The surface covered by this nanobody ran across the C-terminal strands of its target and onto a neighbouring loop, offering exposed backbone, hydrophobic side chains and several acidic groups. The target was the UPF0225 protein SAMN02745752_01786 from Gammaproteobacteria. All structures and binding effects described here were predicted by computation, not measured at the bench.

Target sequence: MNHQPIPCPCGSGKNLANCCQPLHQGEAARTPEQLMRSRYSAYVLQLADYLLDTWHPETRPKGMNFIDNPDWQKLEVLSSGQQGTRGQVHFKAWYTTPKGLRCLEEKSGFIKQKGRWYYHSGLILEP

Starting nanobody: EVQLLESGGGEVQPGGSLRLSCAASGFTYWYLPSSWYRQAPGKQREWVSVITADESTEYAESVKGRFTISRDNAKNTLYLQMSSLRAEDTAVYYCAKSNRTVFSRSESDITYWGQGTLVTVKP

Residues were numbered sequentially along each chain, without an antibody numbering scheme. Each mutant was built from the best design so far, the incumbent, and compared with it.

The mutant p.Arg100Trp + p.Thr101His ranked far lower than the starting design. In CDR3, Arg100 had rested against target Leu123, while Thr101 had hydrogen-bonded to the backbone of target Gly122 through both its backbone and its side chain. The mutant could not be placed reliably. Bulky rings may have disrupted this close pairing of chains.

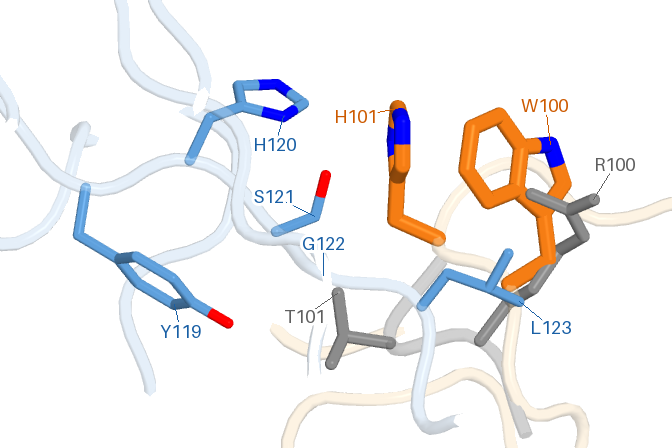
The mutations p.Arg100Trp + p.Thr101His beside target Gly122 and Leu123, with old side chains gray, new ones orange and target residues blue. Throughout, dashed lines are the polar contacts of just the one model drawn; the text goes by what most predictions agree on, which may be fewer bonds.

With p.Tyr31Ala + p.Arg100Ser, predicted binding was greatly reduced. Tyr31 in CDR1 had packed against target Trp55 and hydrogen-bonded to target Glu106. No dependable complex emerged, plausibly because alanine could reach neither partner and serine offered target Leu123 less surface than arginine had.

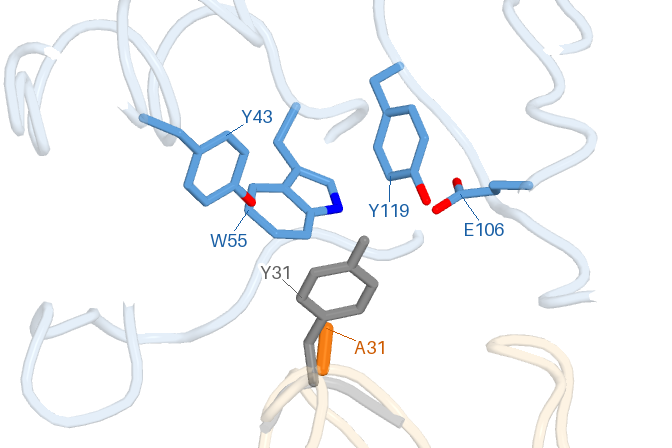
The mutation p.Tyr31Ala near target Trp55 and Glu106.

The predicted effect of p.Tyr31Phe + p.Ala53Ser was negative, and the binding geometry became uncertain. Phenylalanine kept the ring but lacked the hydroxyl that had bonded to target Glu106. Serine added polarity where Ala53 of CDR2 had touched target Pro61. Either change could have been responsible.

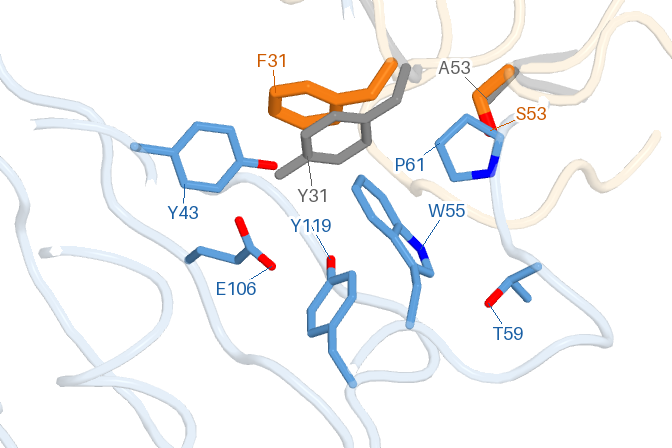
The mutations p.Tyr31Phe + p.Ala53Ser with target Trp55, Pro61 and Glu106.

The mutant p.Tyr31Arg + p.Asp54Asn ranked higher and became the incumbent. Arg31 stayed against target Trp55, formed a salt bridge with target Glu106 and hydrogen-bonded to target Tyr119. In CDR2, Asp54 had only grazed the target loop, whereas Asn54, whose amide can donate a hydrogen bond, engaged the backbone of target Glu58. This comparison could not apportion the gain.

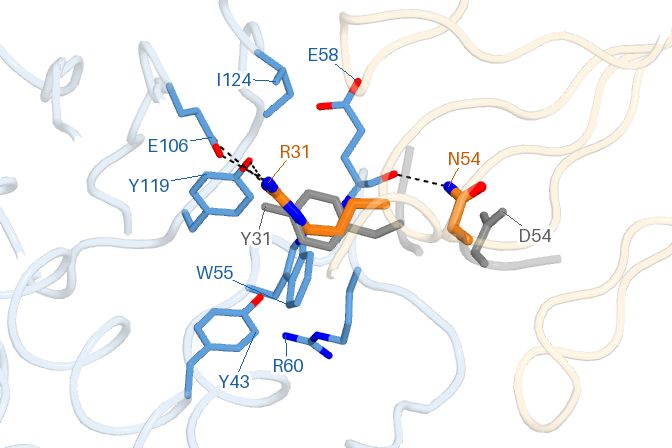
The mutations p.Tyr31Arg + p.Asp54Asn with target Trp55, Glu58, Glu106 and Tyr119.

For p.Phe27Ile + p.Ala53Ile, the predicted effect was strongly negative. Phe27 of CDR1 had lain against target Pro70 and Trp72, and Ala53 had skimmed the loop around target Pro61. Without a trustworthy model of the mutant, lost aromatic packing and crowding of that loop were both possible causes.

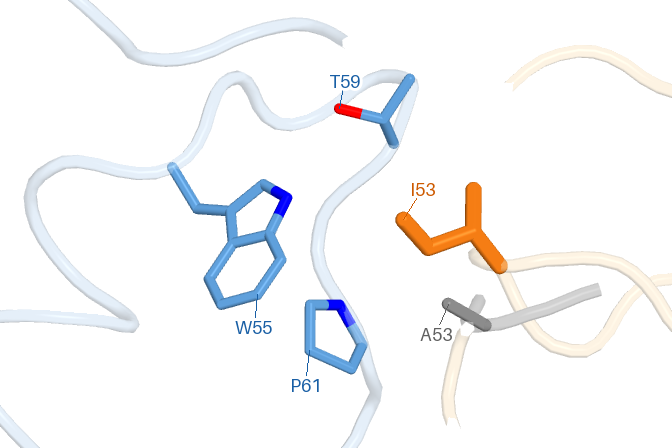
The mutation p.Ala53Ile overlaid on the earlier design's pose, near target Trp55, Thr59 and Pro61.

Predicted binding was improved by p.Asn99Arg + p.Thr111Leu, and both CDR3 mutations were carried forward. Arg99 preserved the packing against target Leu123 and the backbone hydrogen bond with target Ile124, and added a salt bridge to target Glu126. Binder residue 111 shifted its contact from Glu126 to Ile124. Matching charge with opposite charge, and one aliphatic group with another, offered a likely explanation.

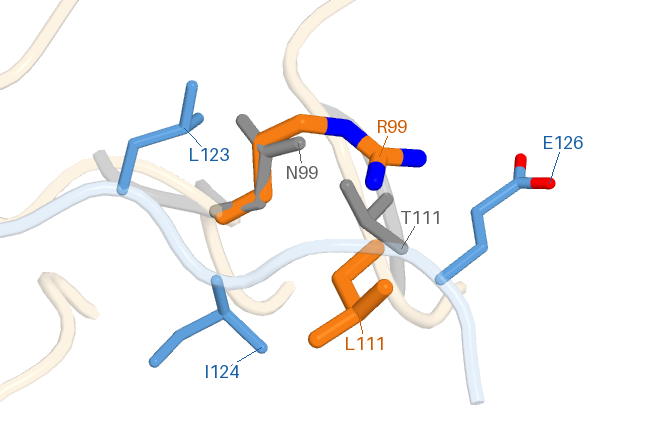
The mutations p.Asn99Arg + p.Thr111Leu beside target Leu123, Ile124 and Glu126.

The combination p.Phe27Tyr + p.Glu55Arg ranked lower. Tyr27 retained contact with target Pro70 and Tyr95 but exchanged target Trp72 for Asp68. In CDR2, Glu55 had touched target Lys62, while Arg55 found no lasting partner. Placing a positive charge near that lysine may have contributed.

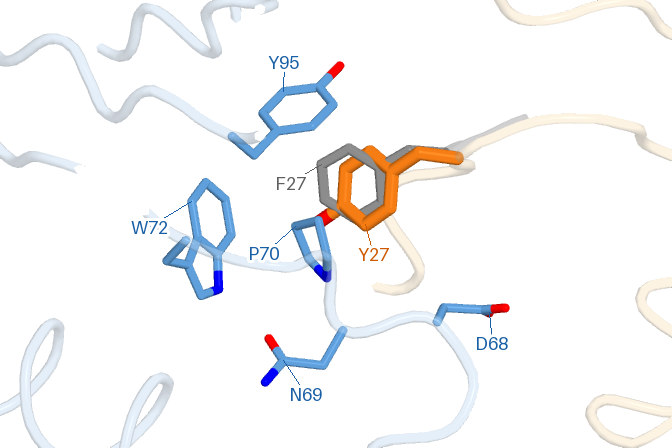
The mutation p.Phe27Tyr among target Asp68, Pro70, Trp72 and Tyr95.

On its own, p.Arg99Trp greatly reduced predicted binding. Arg99 had engaged target Leu123, Ile124 and Glu126, but the mutant had no well-defined placement. Tryptophan could not form the salt bridge, and its rigid bulk may also have disturbed the backbone pairing, which even uncharged asparagine had supported.

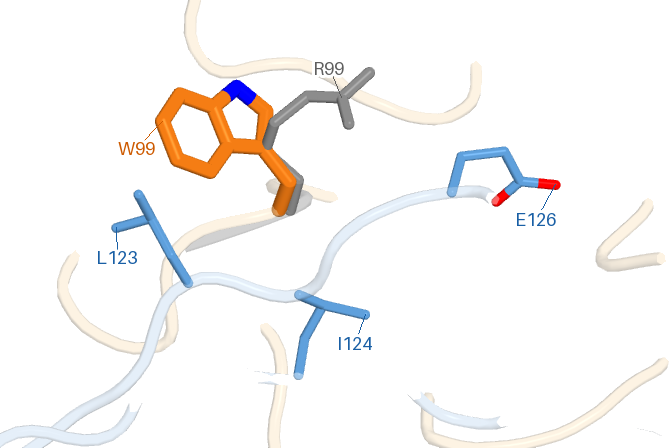
The mutation p.Arg99Trp beside target Leu123, Ile124 and Glu126.

With p.Tyr29Phe + p.Arg31Lys, predicted binding was essentially unchanged, so the incumbent stayed. In CDR1, Phe29 kept contact with target Leu104 but lost target Ile124, and Lys31 reproduced arginine's interactions with target Trp55, Glu106 and Tyr119. Elsewhere, binder Ala53 settled against target Pro61 and framework Asn76 hydrogen-bonded to target Asp68, without net benefit.

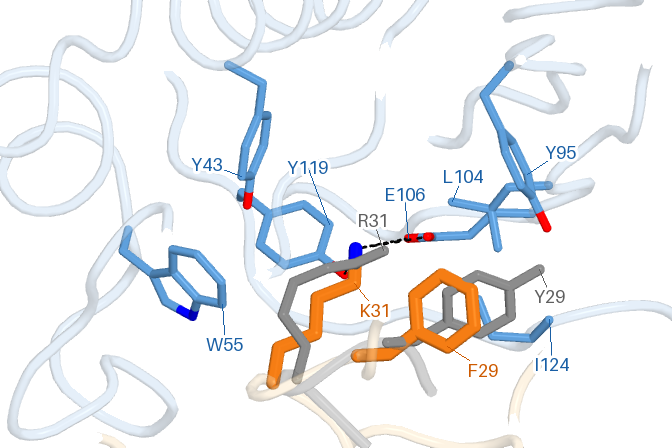
The mutations p.Tyr29Phe + p.Arg31Lys with target Trp55, Leu104, Glu106 and Ile124.

The mutant p.Tyr29Leu + p.Asn54Ile ranked far lower and gave no credible complex. In the incumbent, Tyr29 covered target Leu104 and Ile124, while Asn54 only brushed the target loop from Glu58 to Lys62. Leucine may have been a poor substitute for a flat ring, or isoleucine may have fitted badly beside this largely polar loop.

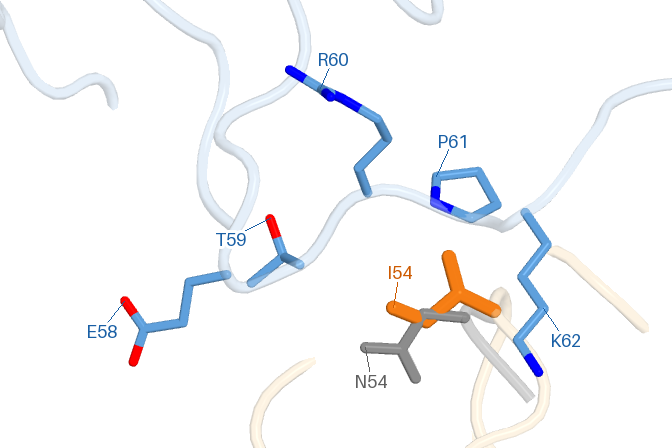
The mutation p.Asn54Ile overlaid on the earlier design's pose, alongside target Glu58 to Lys62.

The predicted effect of p.Arg99Asn + p.Val102Ile was negative. Asn99 held the backbone bond with target Ile124 but gave up target Leu123 and the salt bridge to Glu126. In CDR3, Ile102 packed against target Ser121, which valine had scarcely reached. The losses at binder position 99 seemed the likelier cause.

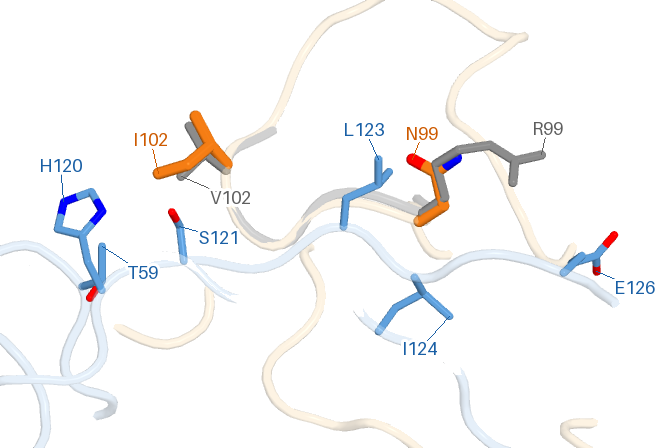
The mutations p.Arg99Asn + p.Val102Ile with target Ser121, Leu123, Ile124 and Glu126.

For p.Phe27Tyr + p.Val102Tyr, predicted binding was reduced. Tyr27 kept target Pro70, Trp72 and Tyr95 and added Asp68, while Tyr102 replaced a marginal valine contact with nothing persistent. These contacts did not explain the decline, although both mutants bearing Tyr27 had ranked lower.

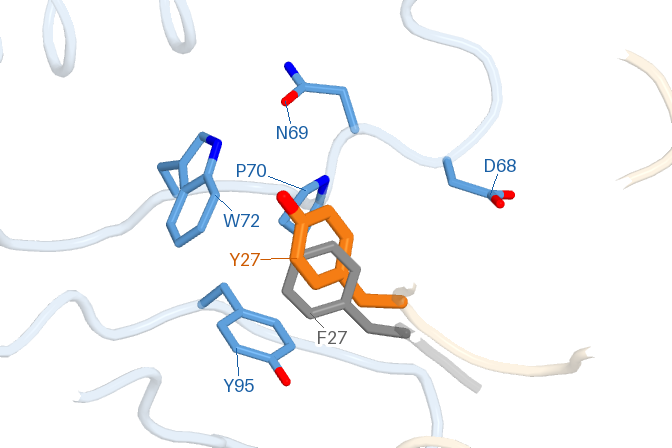
The mutation p.Phe27Tyr near target Asp68, Pro70, Trp72 and Tyr95.

The single mutation p.Tyr29Trp ranked about level with the incumbent and was not retained. The larger ring stayed on target Leu104 and traded target Ile124 for Trp72. Binder position 29 thus appeared to tolerate different aromatic residues.

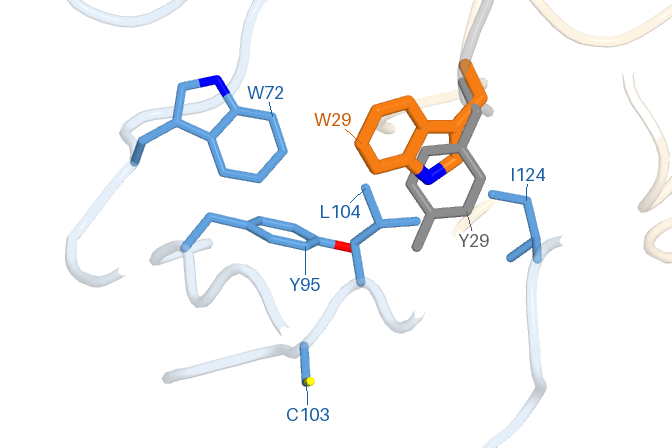
The mutation p.Tyr29Trp among target Trp72, Leu104 and Ile124.

The reversion p.Arg31Tyr improved predicted binding and gave a new incumbent. Tyr31 still packed against target Trp55, replaced the salt bridge to target Glu106 with a hydrogen bond, and lost the bond to target Tyr119. Binder Trp30, Ala53 and Asn76 gained contacts with target Asn65, Pro61 and Asp68, respectively, so the ring perhaps seated the whole nanobody better. The result also suggested that the earlier gain from p.Tyr31Arg + p.Asp54Asn had come from Asn54, though CDR3 had since changed.

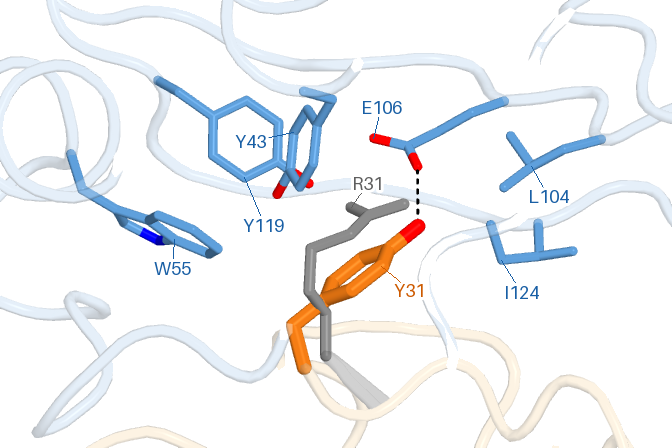
The mutation p.Arg31Tyr with target Trp55, Glu106 and Tyr119.

The predicted effect of p.Gly26Asn + p.Arg99Lys was roughly neutral, and neither mutation was kept. Gly26 of CDR1 had grazed target Asp68, and Asn26 made no stable contact. Lys99 maintained packing against target Leu123 and backbone pairing with Ile124. It lacked the additional hydrogen bond to the Ile124 backbone that Arg99 made in this incumbent, where the salt bridge was no longer seen. Contacts with target Asn65, Asp68 and Pro70 also lapsed at no evident cost.

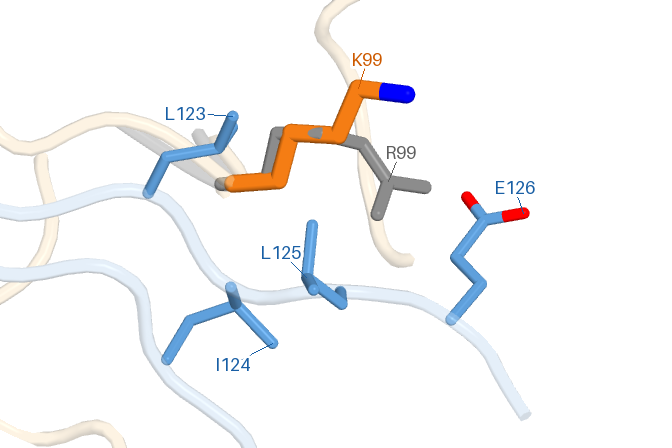
The mutation p.Arg99Lys alongside target Leu123 to Glu126.

Predicted binding was sharply reduced by p.Leu32Asp + p.Arg100Asn. Leu32 of CDR1 had rested on target Ile124, and Arg100 on target Leu123. The mutant's orientation was unresolved, but a carboxylate and a short amide were probably poor partners for those hydrophobic side chains.

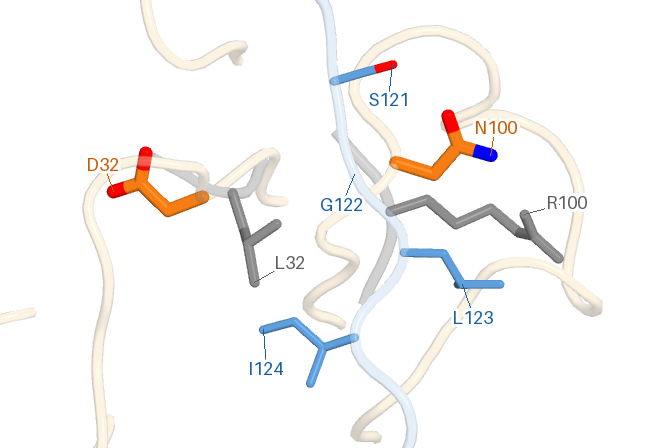
The mutations p.Leu32Asp + p.Arg100Asn near target Leu123 and Ile124.

The mutant p.Asn54Asp + p.Thr101Ile ranked far lower and could not be positioned with confidence. The side chains of Asn54 and Thr101 had hydrogen-bonded to the target backbone at Glu58 and Gly122, respectively. Both replacements removed a hydrogen-bond donor, which may have accounted for the drop.

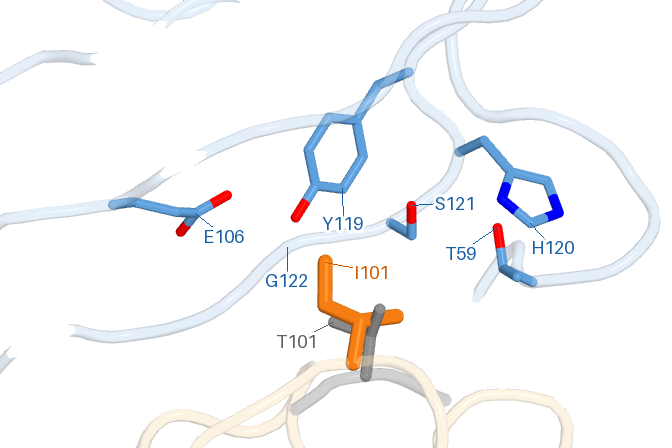
The mutation p.Thr101Ile overlaid on the earlier design's pose, near target Ser121 and Gly122.

The best design overall was therefore the incumbent produced by p.Arg31Tyr. It differed from the start by p.Asp54Asn + p.Asn99Arg + p.Thr111Leu, ranked far higher, and had a confidently predicted interface.

Final nanobody: EVQLLESGGGEVQPGGSLRLSCAASGFTYWYLPSSWYRQAPGKQREWVSVITANESTEYAESVKGRFTISRDNAKNTLYLQMSSLRAEDTAVYYCAKSRRTVFSRSESDILYWGQGTLVTVKP

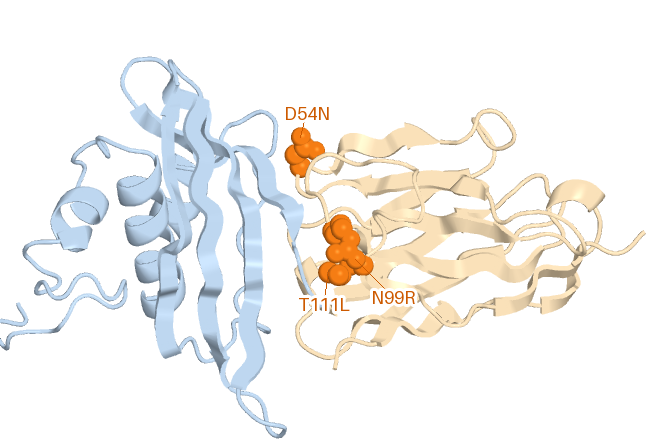
The final complex, with the target pale blue, the binder pale orange and side chains differing from the start shown as orange spheres.

Taken together, the predictions favored a binder that paired its CDR3 backbone with target Gly122 and Ile124 and covered the hydrophobic groups nearby. That meant a small hydroxyl-bearing threonine at binder position 101, a long positive side chain at 99, arginine at 100 against target Leu123, and leucines at 32 and 111 against target Ile124. In CDR1 they favored aromatic rings: phenylalanine at 27, tyrosine, phenylalanine or tryptophan at 29, and tyrosine at 31 to meet target Trp55 and Glu106, even over a salt-bridging arginine. Along the target loop, they favored a small Ala53, a hydrogen-bonding Asn54 and an acidic Glu55 in CDR2.

The clearest substitution to avoid was tryptophan at binder position 99. Evidence from paired mutations, which was less decisive, also argued against replacing Thr101 or Arg100, putting a charge at 32, adding a hydroxyl at 27, removing the rings at 27 or 29, truncating 31, or introducing isoleucine at 53 or 54.